User: What is the target, and where does the binder sit?

Model: The target is Immunity protein 53 from Bacteroidota, possibly just one domain of it. The site spans a helix, neighbouring strands and nearby loops. All structures and outcomes here are computed, with each swap's effect inferred from a modelled complex rather than measured.

User: Here is the target: MEILDWIQNWFKDNCDGDWEQGEGIQITTLENPGWEIEIDISNTSIANITIDGILNEKSKKDWYGVKIENQRFTASGDAGKLKFLLELFREMIEKIEN

And the starting 91-residue minibinder: MIKAKIRIDNEEGLAYLELYQDDKLILSFTVDDFNNVIYYSADDDGETDYDIKEDPKLPDFDPEYDRAENAIRAAFSLLGDYLEALKKAEQ

Structure prediction before any mutation:
């Protein structure tokens, strides 16, 4: 399944009348330049998992990081990493919940 | 409450997955950049009531990913295996 379809379906499946009234899924740009994705995972089996901030930086143009804290998945990366960050979230969900 | 913490050592090509129950370390795993589990331990009393696979299915090493990327992928897979084993131990 294409990643845009996957994340849309995941969002839809997480809507229960209350969860989507919060912060949901946020995608923003960074001044590095780069992308940041923040996803409220409070209604998932991984809500209580903590991942320390991990920064993997090969260069100023090839880097990403991931963190889970306070029931939020936060991932960031260089300007070319948006799809990769969403794929990372999908991989985590699929490997841990199923 | 289970918490998981993942750390990456790029120099050694290692990922460390630490699992906590109520803020007490109960298990740690070390995964190398070939996706092998090379070490795990329980806390000092060693009491666990869950079934961990001795030979977990980790993703194959992918040379298009660097060491940290392979280690993160392996850590996700190992965490999933641990949570599944914990569910089986609880019935």
């Amino acid at each position: 399944m294409e990643i845009l379809d996957w994340i849309q379906n995941w969002f839809k499946d997480n809507c229960d009348g209350d969860w989507e009234q919060g912060e949901g899924i946020q995608i923003t740009t960074l001044e590095n330049p780069g992308w940041e994705i923040e996803i409220d995972i409070s209604n998932t089996s991984i809500a209580n998992i903590t991942i320390d901030g991990i920064l993997n930086e090969k260069s100023k143009k090839d880097w990403y990081g991931v963190k889970i804290e306070n029931q939020r998945f936060t991932a960031s990366g260089d300007a070319g990493k948006l799809k990769f960050l969403l794929e990372l979230f999908r991989e985590m969900i699929e490997k841990i919940e199923n | 409450m289970i918490k998981a913490k993942i750390r990456i050592d790029n120099e050694e090509g290692l990922a460390y997955l630490e699992l906590y129950q109520d803020d007490k370390l109960i298990l740690s795993f070390t995964v190398d950049d070939f996706n092998n589990v090379i070490y795990y331990s329980a806390d000092d009393d060693g009491e666990t009531d869950y079934d961990i696979k001795e030979d977990p299915k980790l993703p194959d090493f992918d040379p298009e990913y660097d060491r940290a990327e392979n280690a993160i992928r392996a850590a996700f897979s190992l965490l999933g295996d641990y949570l599944e084993a914990l569910k089986k131990a609880e019935q």

What happens with binder swaps Ala4Gln and Leu79Phe? Ala4 makes a backbone hydrogen bond with target Thr50, and Leu79 packs against target Ile49 and Ile96.

Model: Predicted affinity falls, and no reliable pose emerges. The larger side chains may crowd the interface, but neither can be blamed alone.

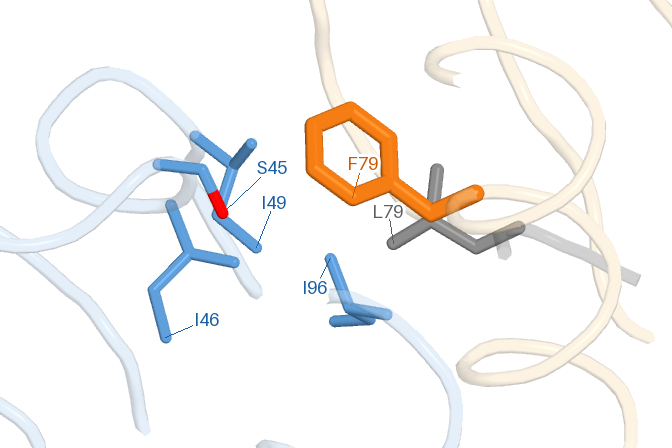
Leu79Phe near target Ile49 and Ile96, with the old side chain gray, the new one orange and target residues blue. Throughout, dashed lines are the polar contacts of just the one model drawn; the text goes by what most predictions agree on, which may be fewer bonds.

User: From the start again, what about Ile8Val and Ile72Pro? Ile8 touches target Ile54, and Ile72 touches target Tyr64.

Model: The pair is disfavored by the calculation, and the binder's placement is uncertain. Proline may disrupt the binder's helix, while valine shortens a hydrophobic contact.

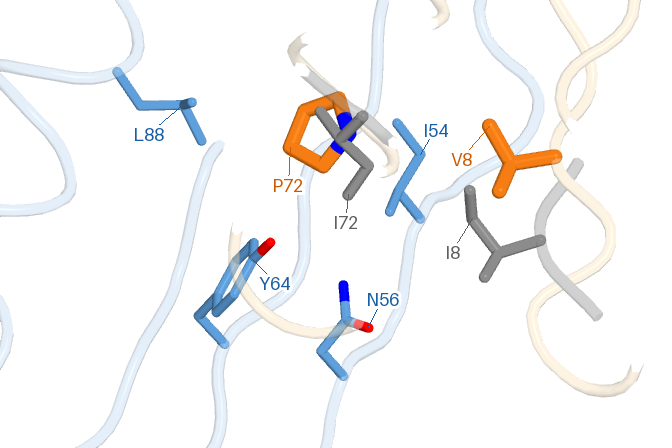
Ile72Pro and Ile8Val with target Ile54, Asn56, Tyr64 and Leu88.

User: And Lys3Leu with Phe76Glu? Lys3 grazes target Asn48 and Thr50, while Phe76 rests on target Leu88 and Met92.

Model: Predicted affinity falls, with no dependable pose. Burying a charge against those hydrophobic residues is the likelier cost.

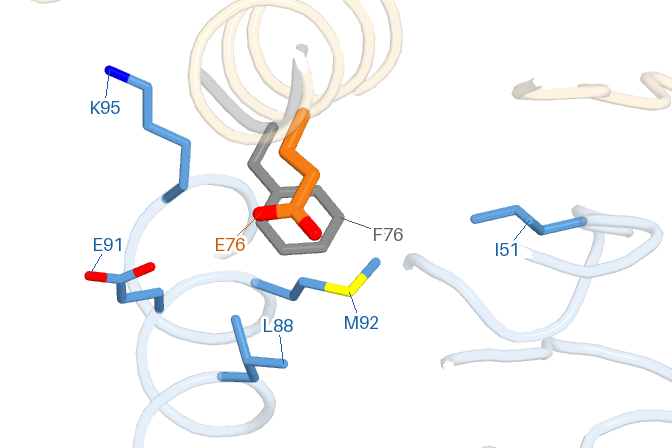
Phe76Glu with target Ile51, Leu88 and Met92.

User: How about Ile6Thr and Leu79Ile? Ile6 packs against target Ile51 and Ile54, and Leu79 against target Ile49 and Ile96.

Model: The calculation disfavors this variant and cannot place it confidently. Threonine adds polarity to an oily contact, and isoleucine's branching suits a helix less well, so either could matter.

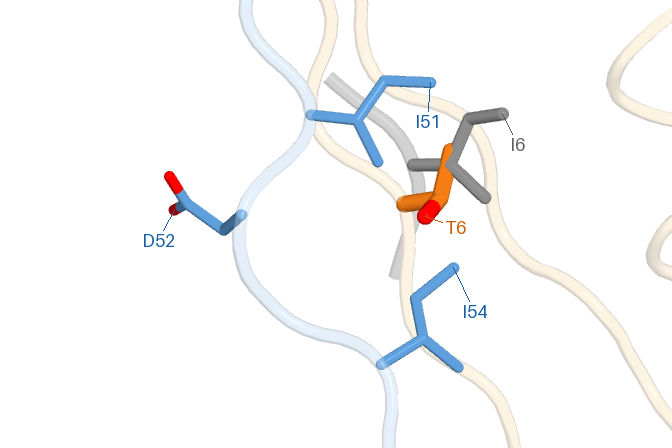
Ile6Thr with target Ile51, Asp52 and Ile54.

User: What of Ala4Leu and Lys5Leu? Ala4 has its backbone bond to target Thr50, and Lys5 lies against target Asp52.

Model: Predicted affinity is essentially unchanged, so the starting design stays. Leu4 bonds to the backbone of target Thr50 and Asp52 and touches Ile51, while Leu5 still meets Asp52. Binder Lys3 gains a salt bridge to Asp52. Pairing through backbone atoms probably allows some side-chain freedom.

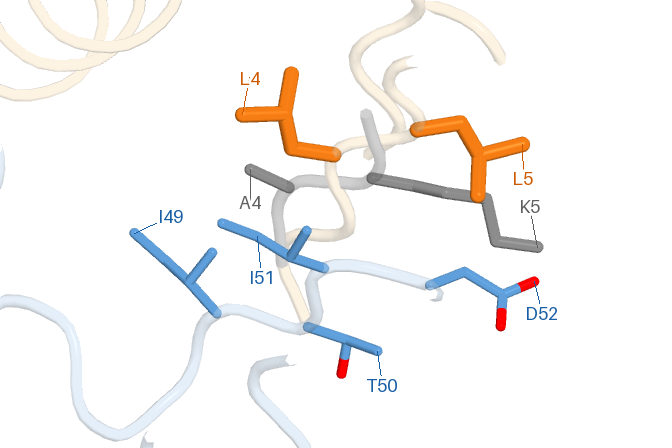
Ala4Leu and Lys5Leu with target Thr50, Ile51 and Asp52.

User: And Ala4Val with Arg73Lys? Besides Ala4's backbone bond, this involves Arg73's salt bridge to target Glu91.

Model: Predicted affinity holds level. Val4 makes the same contacts as Leu4, and Lys73 touches target Glu91 without the bridge, suggesting that this bridge is dispensable.

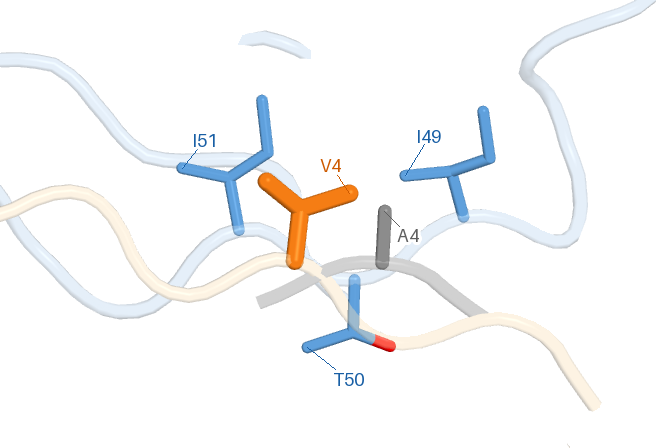
Ala4Val with target Ile49, Thr50 and Ile51.

User: What about Ala4Phe and Ala68Leu? Ala4 pairs with target Thr50, and Ala68 only brushes target Asn56 and Tyr64.

Model: This variant is disfavored by the calculation and has no trustworthy pose. Either larger side chain may lack room.

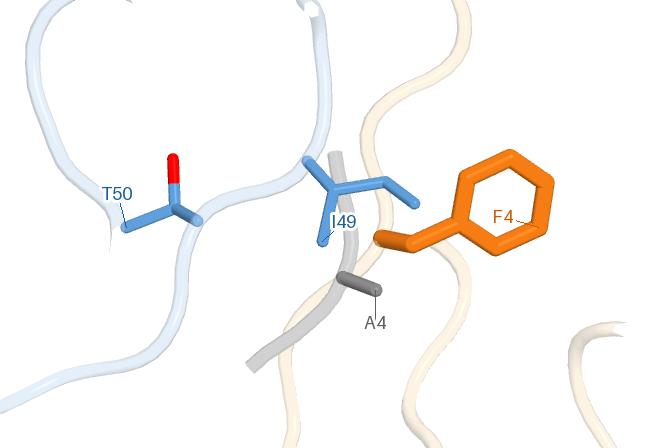
Ala4Phe with target Ile49 and Thr50.

User: How do Pro56Ile and Arg73Leu fare? Binder Pro56 has no lasting target contact, and Arg73 bridges to target Glu91.

Model: Predicted affinity rises sharply, making this the best design so far, and both swaps carry forward. Leu73 packs against target Phe84, Glu87, Leu88 and Glu91, and binder Ile8 now reaches target Tyr64. Leucine plausibly suits the helix's hydrophobic face and the glutamates' carbon stems. Ile56 makes no steady contact, though it could contribute indirectly.

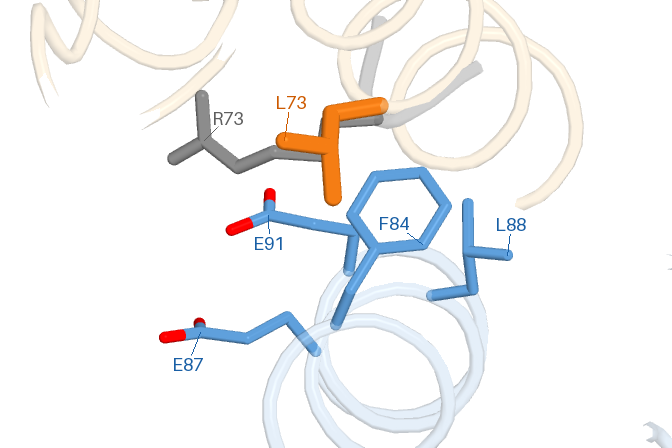
Arg73Leu with target Phe84, Glu87, Leu88 and Glu91.

User: On that design, what about Glu64Asp and Gly80Ala? Binder Glu64 forms a salt bridge with target Lys83, and Gly80 skims target Met92, Lys95 and Ile96.

Model: Predicted affinity falls steeply. Asp64 loses the bridge, Ala80 presses on target Ile96, and binder Ile8 leaves target Tyr64. The added methyl may nudge the helix out of position, though the shortened acid could also matter.

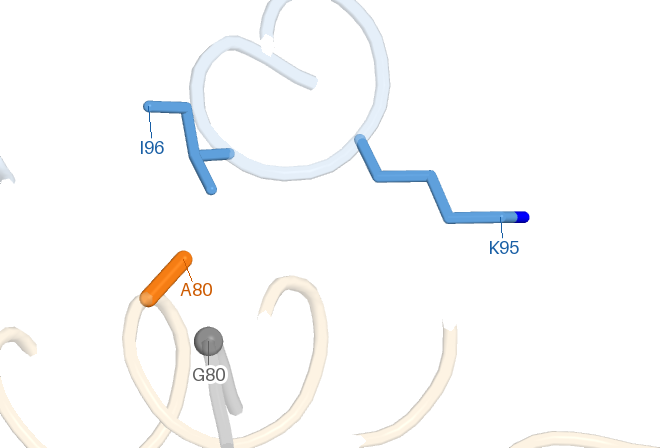
Gly80Ala with target Lys95 and Ile96.

User: And Leu73Ile with Phe76His? Leu73 covers target Phe84, Glu87, Leu88 and Glu91, while Phe76 meets target Val66, Leu88 and Met92.

Model: The calculation strongly disfavors them and finds no reliable pose. Polar histidine probably suits this hydrophobic patch poorly, and isoleucine may not reproduce leucine's fit.

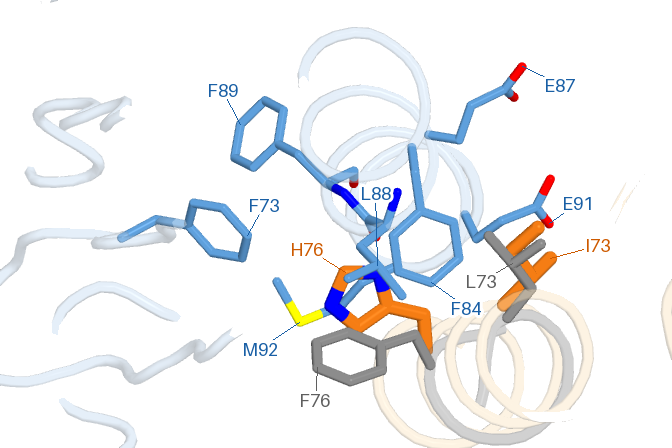
Phe76His and Leu73Ile with target Phe84, Leu88, Glu91 and Met92.

User: What about Glu69Phe and Lys87Thr? Glu69 bridges to target Lys81, touches Phe84 and sits near Asp62. Binder Lys87 touches target Ser45 and hydrogen-bonds to Glu97's backbone.

Model: There is a large fall in predicted affinity. The pose shifts, with Phe69 against target Phe84, Leu88 and Glu91 and bonded to Tyr64 through backbone, while Thr87 loses contact. The new packing apparently cannot repay the lost polar links.

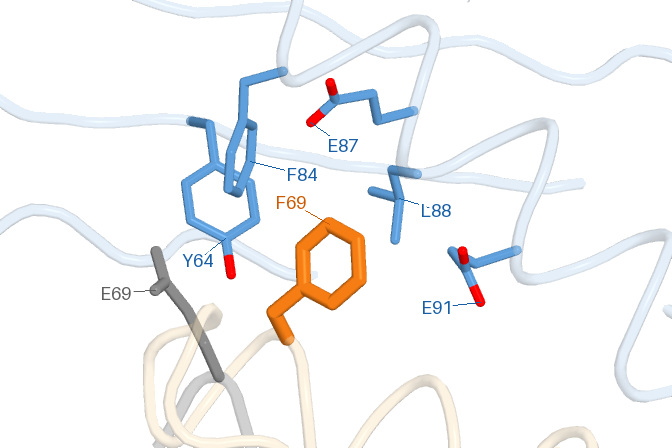
Glu69Phe with target Tyr64, Phe84, Leu88 and Glu91.

User: And Ile2Ala with Asn10Lys? Ile2 packs on target Ile49 and pairs with Thr50's backbone. Asn10 hydrogen-bonds to target Asn56 and touches Lys58.

Model: Predicted affinity falls. Ala2 keeps the backbone bond but loses the packing. Lys10 touches target Asn56 and Lys58 and bonds to Glu57's backbone. Lost hydrophobic cover or neighbouring positive charges could be responsible.

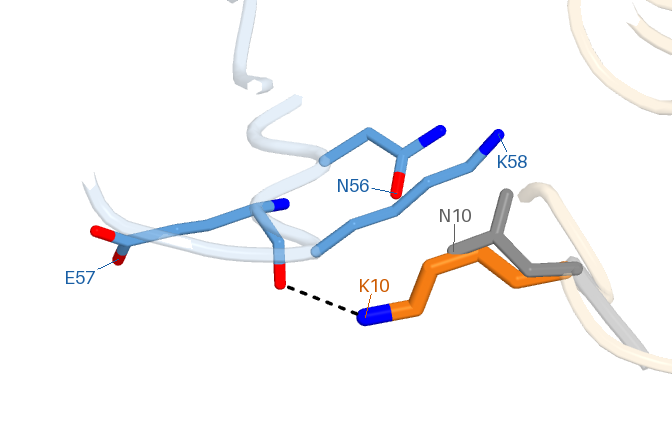
Asn10Lys with target Asn56, Glu57 and Lys58.

User: How about Tyr65Val and Glu69Ile? Both old residues touch target Phe84, and Glu69 also bridges to target Lys81.

Model: They are heavily disfavored by the calculation, leaving the pose uncertain. Removing an aromatic contact and a charge together may cost this end of the interface its hold.

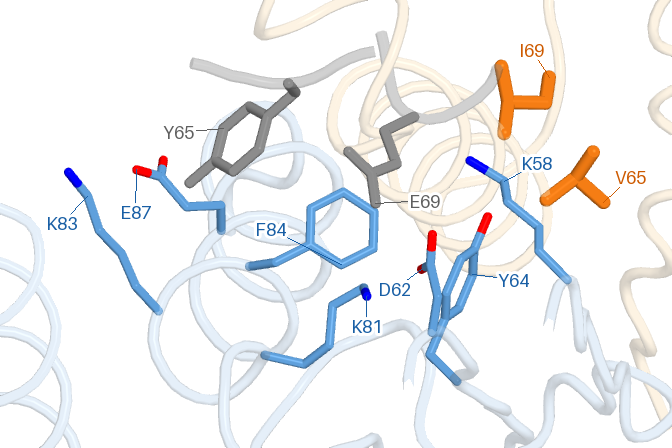
Glu69Ile and Tyr65Val with target Lys58, Tyr64, Lys81 and Phe84.

User: What about Lys57Glu and Glu69Asp? Lys57 has a backbone hydrogen bond to target Lys95, and Glu69 contacts target Lys81 and Phe84, near Asp62.

Model: Predicted affinity rises, so both swaps join the best design so far. Asp69 bridges to target Lys58, hydrogen-bonds to Tyr64 and keeps Phe84, although Asp62 remains close. Glu57 only grazes target Lys95. Elsewhere, binder Tyr65 bonds to target Glu87, while binder Lys3 and Glu64 lose their bridges. The shorter acid seems better placed, but its effect is not isolated.

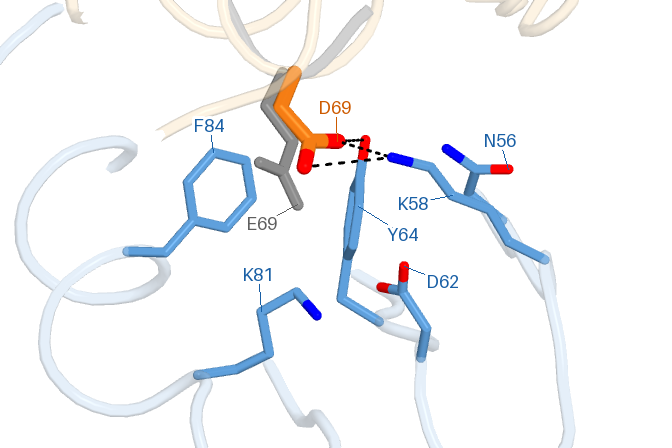
Glu69Asp with target Lys58, Asp62, Tyr64 and Phe84.

User: From there, what about Ile56Val and Glu84Gly? Ile56 has no steady contact. Binder Glu84 packs on target Ile96 and Glu97, bonding to the latter's backbone despite their like charges.

Model: The calculation disfavors the pair. Val56 and Gly84 barely reach the target, and binder Asp81 loses its bridge to target Lys95. Glycine removes packing and may loosen the helix.

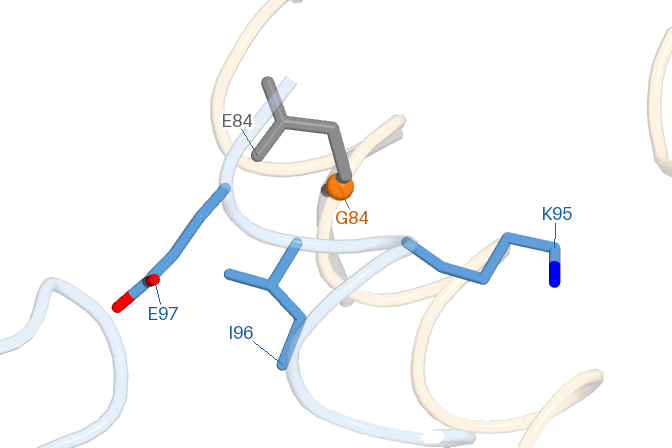
Glu84Gly with target Lys95, Ile96 and Glu97.

User: And Ile56Val with Leu73Lys? Ile56 lacks a regular partner, while Leu73 sits on target Phe84, Glu87, Leu88 and Glu91.

Model: Predicted affinity falls a long way. Lys73 still touches target Phe84 and Leu88 and bridges to Glu87, but binder Ile72 and Phe76 lose target Ile54 and Ile51, respectively. This suggests leucine serves better than a charge here, although Val56, still without steady contact, may share the cost.

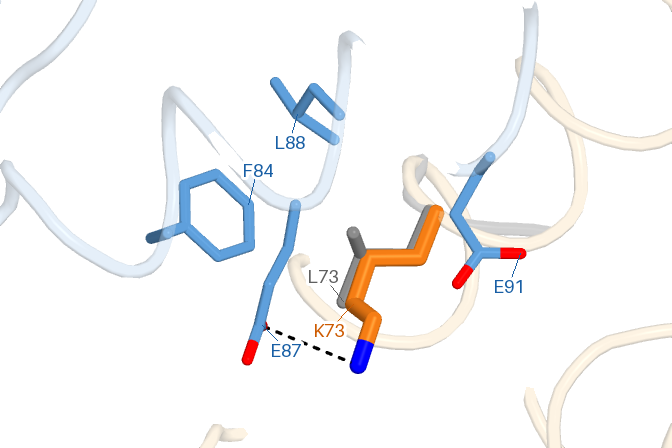
Leu73Lys with target Phe84, Glu87, Leu88 and Glu91.

User: What of Ala4Val and Ser77Ala? Ala4 now pairs with the backbone of target Thr50 and Asp52, and Ser77 hydrogen-bonds to target Lys95.

Model: This variant is strongly disfavored by the calculation. Val4 keeps both bonds and adds target Ile51, while Ala77 merely touches target Lys95. Valine was tolerated earlier, which points toward the lost serine bond, though the surrounding design has since changed.

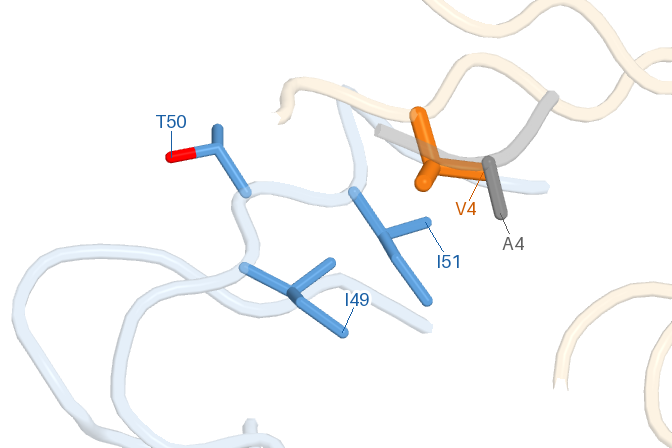
Ala4Val with target Ile49, Thr50 and Ile51.

User: And Leu14Ile with Tyr65Asp? Leu14 has no lasting target contact. Tyr65 packs on target Phe84 and Glu87 and hydrogen-bonds to the latter.

Model: Predicted affinity falls sharply. Neither new residue holds a target contact, and binder Asp69 loses its bridge to target Lys58. Aspartate probably lacks the ring's reach and may be repelled by target Glu87.

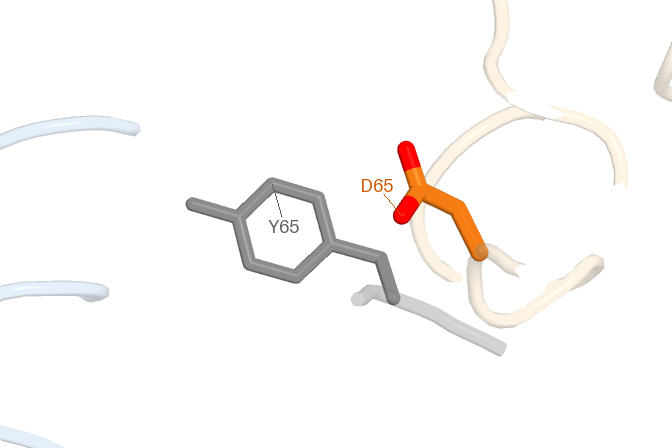
Tyr65Asp, with no target residue close enough to be drawn.

User: How about Asn10Ala and Ile72Gly? Asn10 bonds to target Asn56 and touches Lys58, while Ile72 packs among target Ile54, Tyr64, Phe84 and Leu88.

Model: Predicted affinity falls. Ala10 keeps only target Lys58, and Gly72 just brushes target Tyr64 and Leu88. A hydrophobic gap and a missing hydrogen bond are both plausible causes.

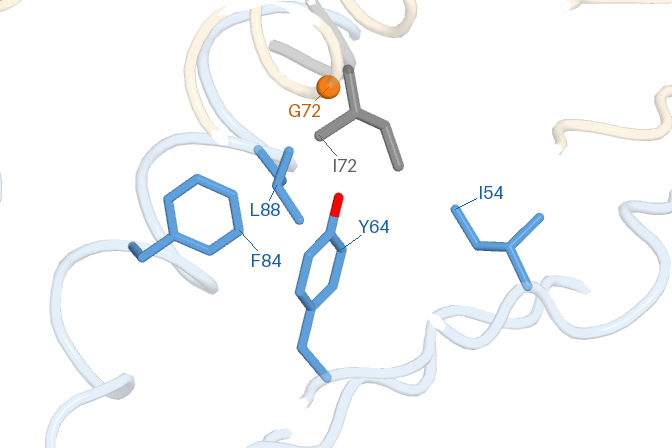
Ile72Gly with target Ile54, Tyr64, Phe84 and Leu88.

User: Which design comes out best overall?

Model: The one with Pro56Ile, Lys57Glu, Glu69Asp and Arg73Leu. Its predicted affinity is far above the start's, and its interface is modelled confidently.

Its sequence is: MIKAKIRIDNEEGLAYLELYQDDKLILSFTVDDFNNVIYYSADDDGETDYDIKEDIELPDFDPEYDRADNAILAAFSLLGDYLEALKKAEQ

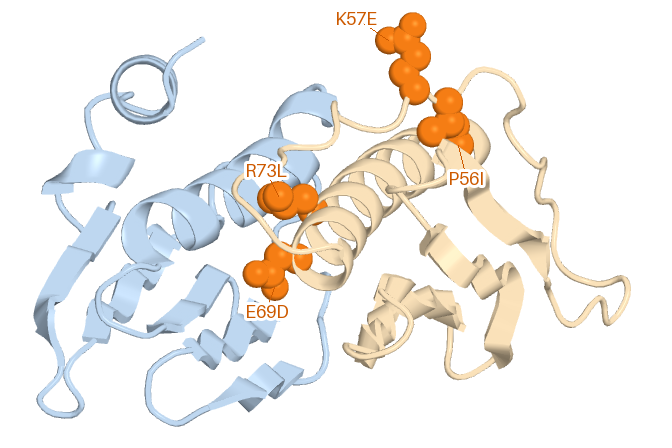
The final complex, with the target pale blue, the binder pale orange and side chains that differ from the start as orange spheres.

User: What does this target want from a binder?

Model: The predictions favor a strand paired with the backbone of target Thr50 and Asp52, beside a helix with a hydrophobic face. Binder Ile72, Leu73, Phe76 and Leu79 cover the patch formed by target Ile51, Ile54, Tyr64, Phe84, Leu88 and Met92, supported by Ile2, Ile6 and Ile8 on the binder's strand.

Around the rim, they favor binder Tyr65 against target Phe84 and Glu87, and a short acid at 69 facing target Lys58 and Tyr64. Polar links also appear worth keeping, from binder Asn10 to target Asn56, Ser77 to target Lys95, and Glu84 and Lys87 to target Glu97.

Because the swaps came in pairs, individual preferences remain inferences. The predictions argue against charge at binder positions 73 and 76, proline or glycine at 72, hydrophobic replacements at 69, and extra bulk at 80.